# Fitting a minibinder to a DUF2441 domain-containing protein

The surface that this binder covers on its target, a DUF2441 domain-containing protein, consists largely of β-strands, together with parts of helices and loops. The 64-residue minibinder meets it with two strands, a helix and long loops.

Target sequence: MRYVASIGHETAKHFCTYVRELIWESVRTSEFPELPSRQKCIWLTKGEDNLHYWIERLGRPAEQITVFKVLPDGRMHTTSETHLSGDAESYLESVEKSRRYWRGEIDNPLHQEILFEGTMLVESKVSI

Starting binder: MRRRATRDELAALVDEIPDDDELSPEYAVVALVRTPDGAYVLPAGPPIRVSPDGTYYDPPPPAR

All structures and outcomes here come from computational prediction, and none was measured in a laboratory. Each step mutates the best design so far, called the parent, and is compared with it.

## The binder's loops

What happens when binder aspartate 19, a loop residue salt-bridged to target Lys125, changes to valine? The modelled interface improves, and Val19 is carried forward. It packs against Lys125, and new contacts appear from binder Asp21, Pro25 and Ala28 to target Ser127, Glu48 and Leu51, respectively. Lysine has a long hydrocarbon stem, which may suit a nonpolar neighbour here.

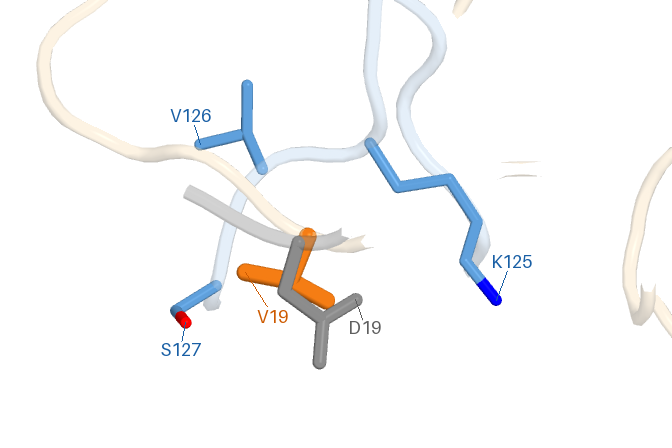
Aspartate 19 to valine, with the old side chain gray, the new one orange, and target Lys125, Val126 and Ser127 blue. Here and below, any dashes link polar atoms that lie close in one sampled model; the text goes by what most predictions agree on, which may be fewer bonds.

Binder arginine 49 sits in a loop without a lasting target contact, so what does changing it to lysine do? The predicted effect is neutral, and the parent stays. Lys49 keeps the positive charge and likewise finds no regular partner.

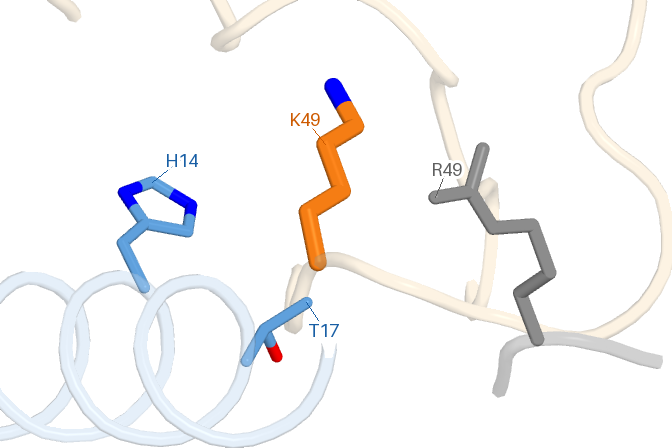
Arginine 49 to lysine, shown with target His14 and Thr17.

How does isoleucine 48 to leucine fare, at a binder loop position resting on target Leu84? It matches the parent in silico and is not kept. Leu48 lies against target Thr17 instead, suggesting that this loop can trade one small contact for another.

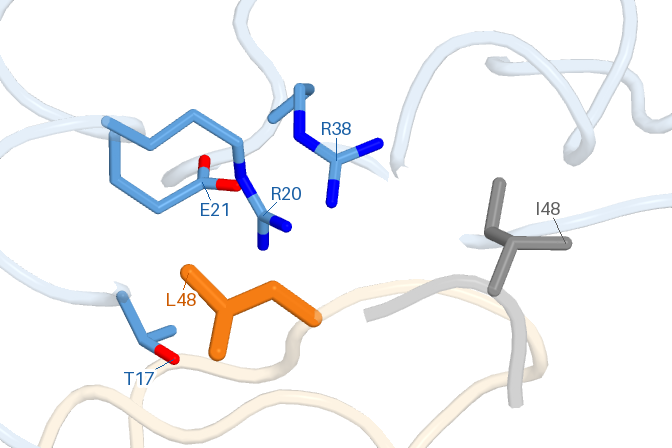
Isoleucine 48 to leucine, with target Thr17, Arg20, Glu21 and Arg38.

What follows from proline 52 to valine, where the binder loop has no consistent hold on the target? The modelled interface is about as good as before, so Pro52 stays. Valine frees the backbone from proline's ring but does not engage the target either.

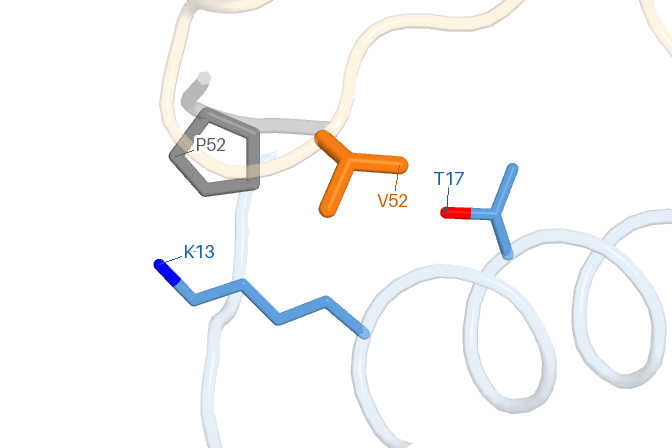
Proline 52 to valine, shown with target Lys13 and Thr17.

Binder glutamate 26 makes a backbone hydrogen bond to target Gly47, so what does a mutation to valine bring? The prediction hardly moves, and the parent is retained. Val26 makes the same bond, probably because a link between backbones needs no particular side chain.

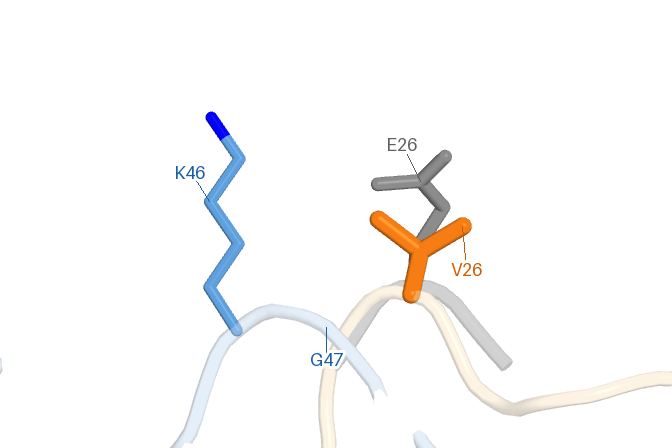
Glutamate 26 to valine, with target Lys46 and Gly47.

What about binder aspartate 21 to threonine, where the aspartate lies against target Ser127 and hydrogen-bonds to its backbone and side chain? This mutant underperforms in silico and is dropped. Thr21 only grazes Ser127, and the binder shifts, losing its backbone bond to target Gly47. A single hydroxyl apparently cannot replace the carboxylate in securing this end of the target.

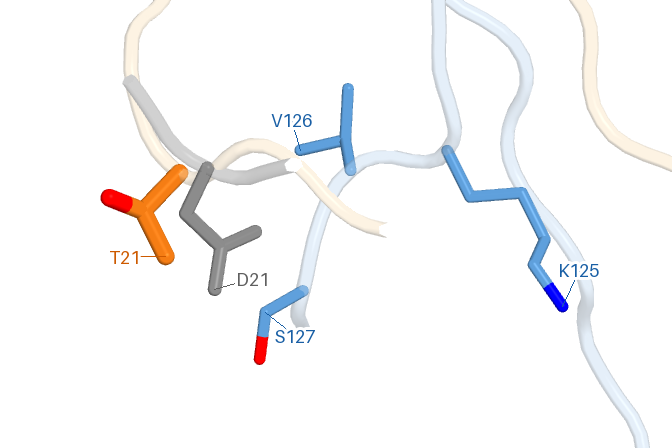
Aspartate 21 to threonine, with target Lys125, Val126 and Ser127.

How does the design respond to tyrosine 57 to lysine, at a binder loop position with no persistent target contact in the parent? The predicted effect is negligible, and Tyr57 remains. The lysine also stays unengaged, which probably explains why exchanging a ring for a charge matters so little.

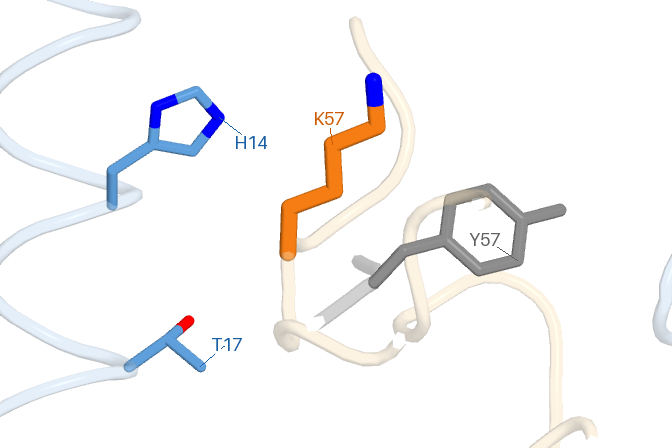
Tyrosine 57 to lysine, shown with target His14 and Thr17.

Binder isoleucine 17 nestles against target Phe68, Val122, Ser124 and Lys125, so what comes of changing it to valine? The mutant performs like the parent in silico and is not adopted. The shorter Val17 no longer reaches Phe68 but keeps the other partners, which seem to suffice.

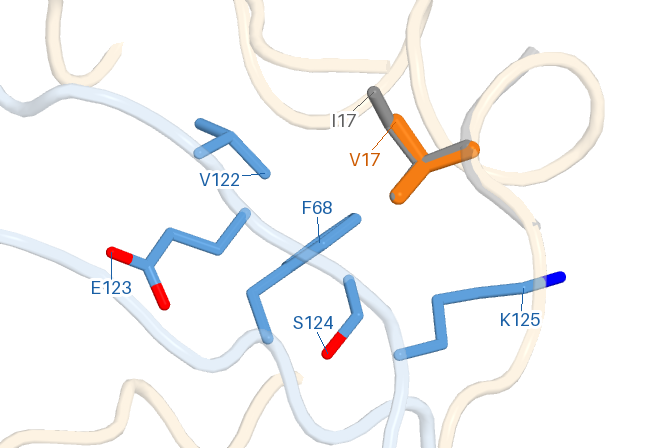
Isoleucine 17 to valine, with target Phe68 and Val122 through Lys125.

What does tyrosine 56 to isoleucine do, given that this binder loop residue just brushes target Thr17? The modelled interface holds level, and the parent stays. Ile56 has no regular target contact, so the original touch probably contributes little.

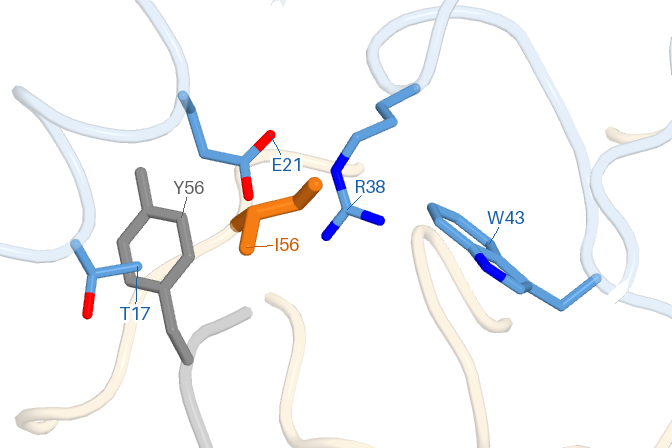
Tyrosine 56 to isoleucine, with target Thr17, Glu21, Arg38 and Trp43.

## The binder's helix and second strand

In the binder's helix, leucine 13 packs against target Phe68 and Val122, so how does a mutation to glutamine fare? The predicted effect is strongly negative, and Leu13 is retained. Gln13 holds neither partner, and binder Ala28 loses contacts with target Thr45 and Leu51. A polar amide is probably a poor cover for this hydrophobic patch.

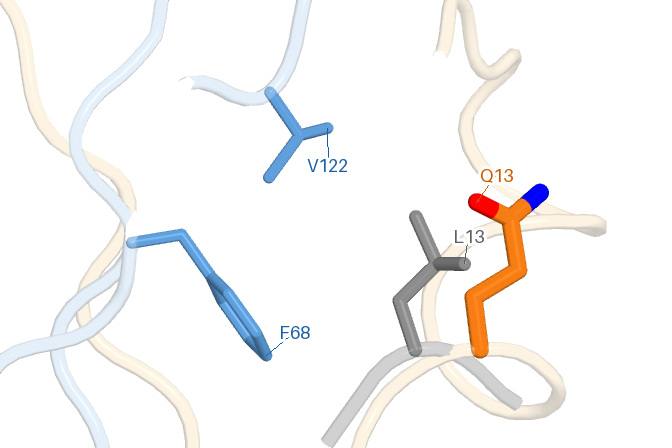
Leucine 13 to glutamine, with target Phe68 and Val122.

What happens with alanine 31 to isoleucine in the binder's second strand, where the alanine shares a backbone hydrogen bond with target Thr66? The mutant outperforms the parent in silico and replaces it. The binder shifts, that bond is no longer seen, and Ile31 packs against target Leu51, while binder Asp20 gains a salt bridge to target Lys69. The larger nonpolar side chain plausibly fills space beside the target helix.

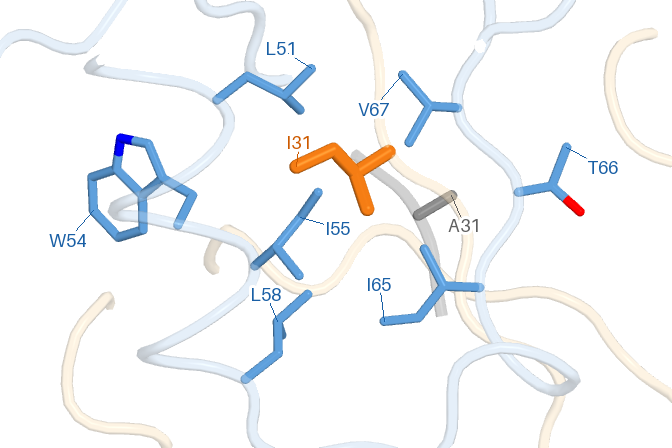
Alanine 31 to isoleucine, with target residues including Leu51, Trp54, Leu58 and Thr66.

## The second strand and surrounding contacts

What is the joint effect of binder isoleucine 17 to methionine, proline 25 to alanine, valine 29 to alanine and alanine 63 to tyrosine? In the parent, Ile17 touches target Phe68, Val122, Ser124 and Lys125, and Pro25 grazes Lys46. Val29 bonds to the backbone of target Thr45 and packs against Thr45, Leu51 and Val67, while Ala63 has no regular partner.

The modelled interface improves, and all four mutations are carried forward. Met17 exchanges target Lys125 for Glu123, and Ala29 keeps the backbone bond but packs only against Leu51. Ala25 still grazes target Lys46, and Tyr63 is unengaged. These contacts do not clearly explain the gain, and no single mutation can be credited.

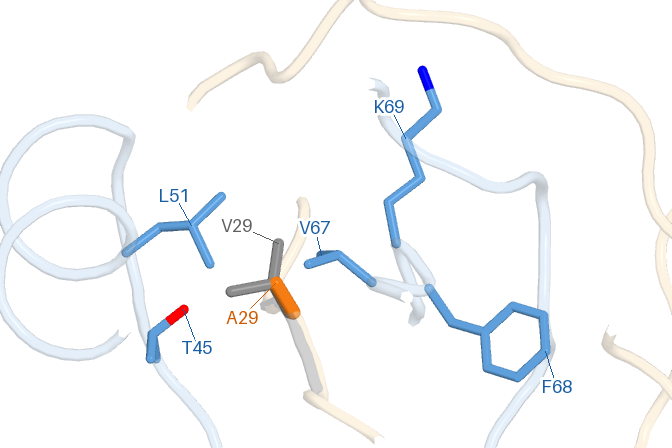
Valine 29 to alanine, with target Thr45, Leu51, Val67, Phe68 and Lys69.

Binder glutamate 26 now rests on target Leu71, so what does shortening it to aspartate do? The predicted effect is neutral, and Glu26 stays. Asp26 only skims target Lys46 and Gly47. Binder Tyr27 gains contacts while binder Asp20 loses some, and these changes may offset each other.

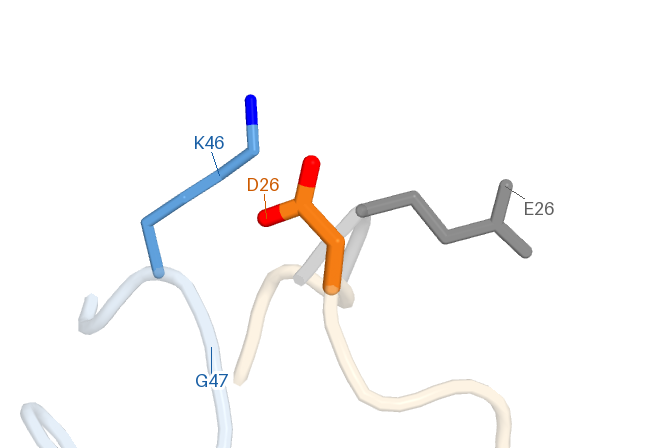
Glutamate 26 to aspartate, with target Lys46 and Gly47.

How do binder arginine 7 to valine, glutamate 22 to glutamine, isoleucine 31 to histidine and aspartate 58 to tyrosine fare together? From the helix, Arg7 hydrogen-bonds to the backbone of target Lys40 and Cys41 and leans on Ile42. Glu22 has a backbone hydrogen bond to target Lys69, Ile31 now touches target Leu51, Trp54 and Leu58, and Asp58 lacks a lasting contact.

The modelled interface deteriorates, so the parent stands. In a shifted pose, Val7 loses the arginine's contacts and His31 meets target Val67 instead of the helix. Gln22 keeps its bond, and Tyr58 reaches target Glu21. The losses at binder positions 7 and 31 are plausible causes, though neither is isolated.

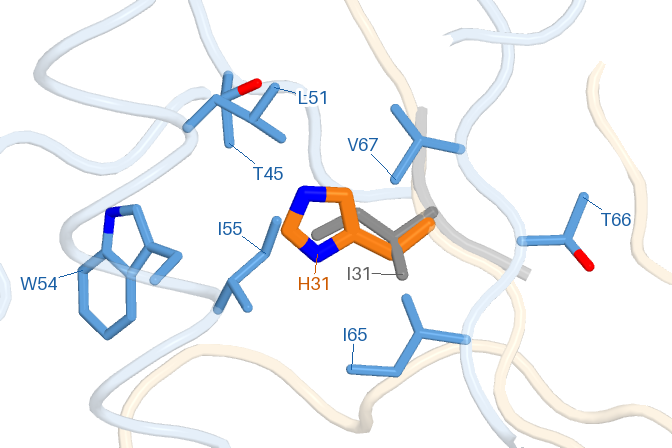
Isoleucine 31 to histidine, with target residues including Leu51, Trp54 and Val67.

What results from combining binder arginine 7 to methionine, glutamate 22 to aspartate, glutamate 26 to serine and valine 30 to glutamate? The first three contact target Lys40 through Ile42, Lys69 and Leu71, respectively. Val30 lies against target Leu44 and Phe68 and pairs with the backbone of Phe68.

The combination underperforms severely in silico and is discarded. The binder cannot be placed reliably, so its new contacts are unknown. Forcing the charge of Glu30 onto a hydrophobic surface is a reasonable suspect, but the other mutations may contribute.

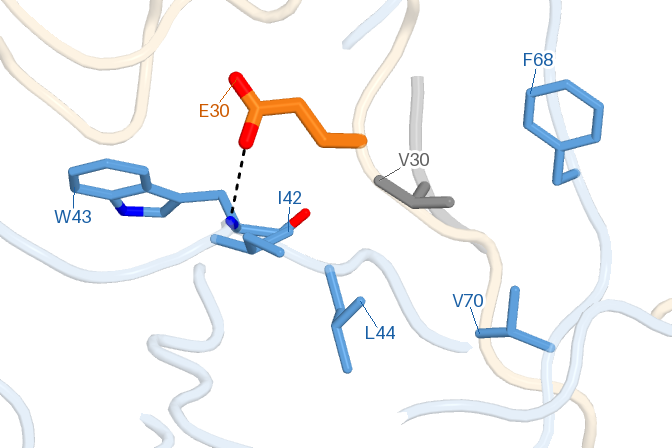
Valine 30 to glutamate, with target Ile42, Trp43, Leu44, Phe68 and Val70.

What comes of binder arginine 2 to phenylalanine, methionine 17 to valine, aspartate 21 to phenylalanine and alanine 28 to tryptophan? Arg2 touches target Leu121 and forms a salt bridge with Glu123, Met17 covers target Phe68 and Val122 through Ser124, and Asp21 bonds to target Ser127. Ala28 sits against target Leu44 and Pro72, pairing with the backbone of Val70.

The predicted effect is large and negative, and the parent is kept. Phe2 moves to target Ile42, Val17 touches target Val122, Ser124 and Lys125, and Phe21 finds no stable partner. Trp28 keeps the alanine's contacts and adds target Lys46, Met76 and Ile114. Losing the Ser127 bonds fits the earlier threonine result, though the missing salt bridge or crowding by tryptophan could also matter.

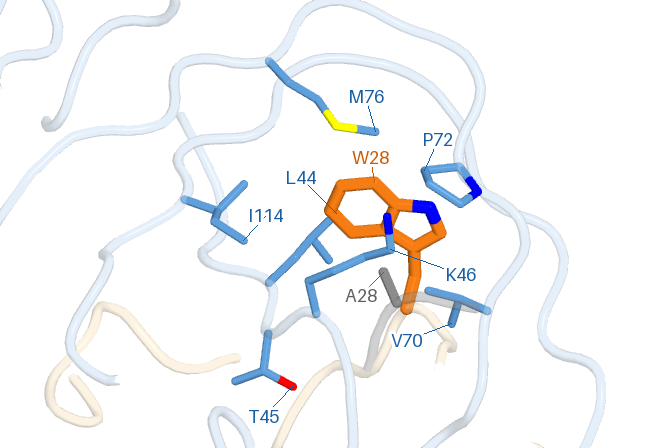
Alanine 28 to tryptophan, with target residues including Leu44, Lys46, Pro72, Met76 and Ile114.

## The whole interface

The best design carries Met17, Val19, Ala25, Ala29, Ile31 and Tyr63. It far outperforms the starting binder in silico, and its interface is predicted with confidence.

Final binder: MRRRATRDELAALVDEMPVDDELSAEYAAVILVRTPDGAYVLPAGPPIRVSPDGTYYDPPPPYR

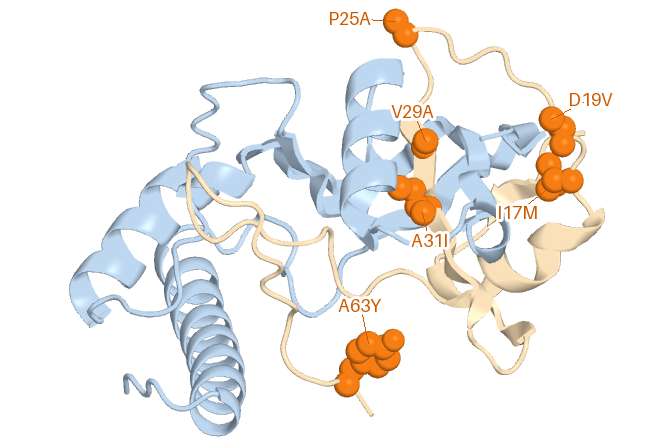
The final complex, with the target pale blue, the binder pale orange and side chains that differ from the start as orange spheres.

The predictions favor a binder that pairs its strands with the target's backbone and covers the patch around target Phe68 and Val122 with nonpolar side chains. Binder Leu13 has the clearest support, and Leu10, Val14, Met17, Val30 and Leu32 share that surface. Valine is preferred to aspartate at binder position 19, beside target Lys125, and isoleucine to alanine at position 31, facing target Leu51, Trp54 and Leu58.

Among polar contacts, the predictions favor binder Asp21 against target Ser127. Keeping binder Arg2, Arg7 and a small residue at 28, and avoiding a charge at 30 or histidine at 31, also looks prudent, although that evidence comes from combined mutations. The single substitutions at binder positions 26, 48, 49, 52, 56 and 57 make little predicted difference. The clearest things to avoid are a polar side chain at position 13 and the loss of Asp21's hydrogen bonds.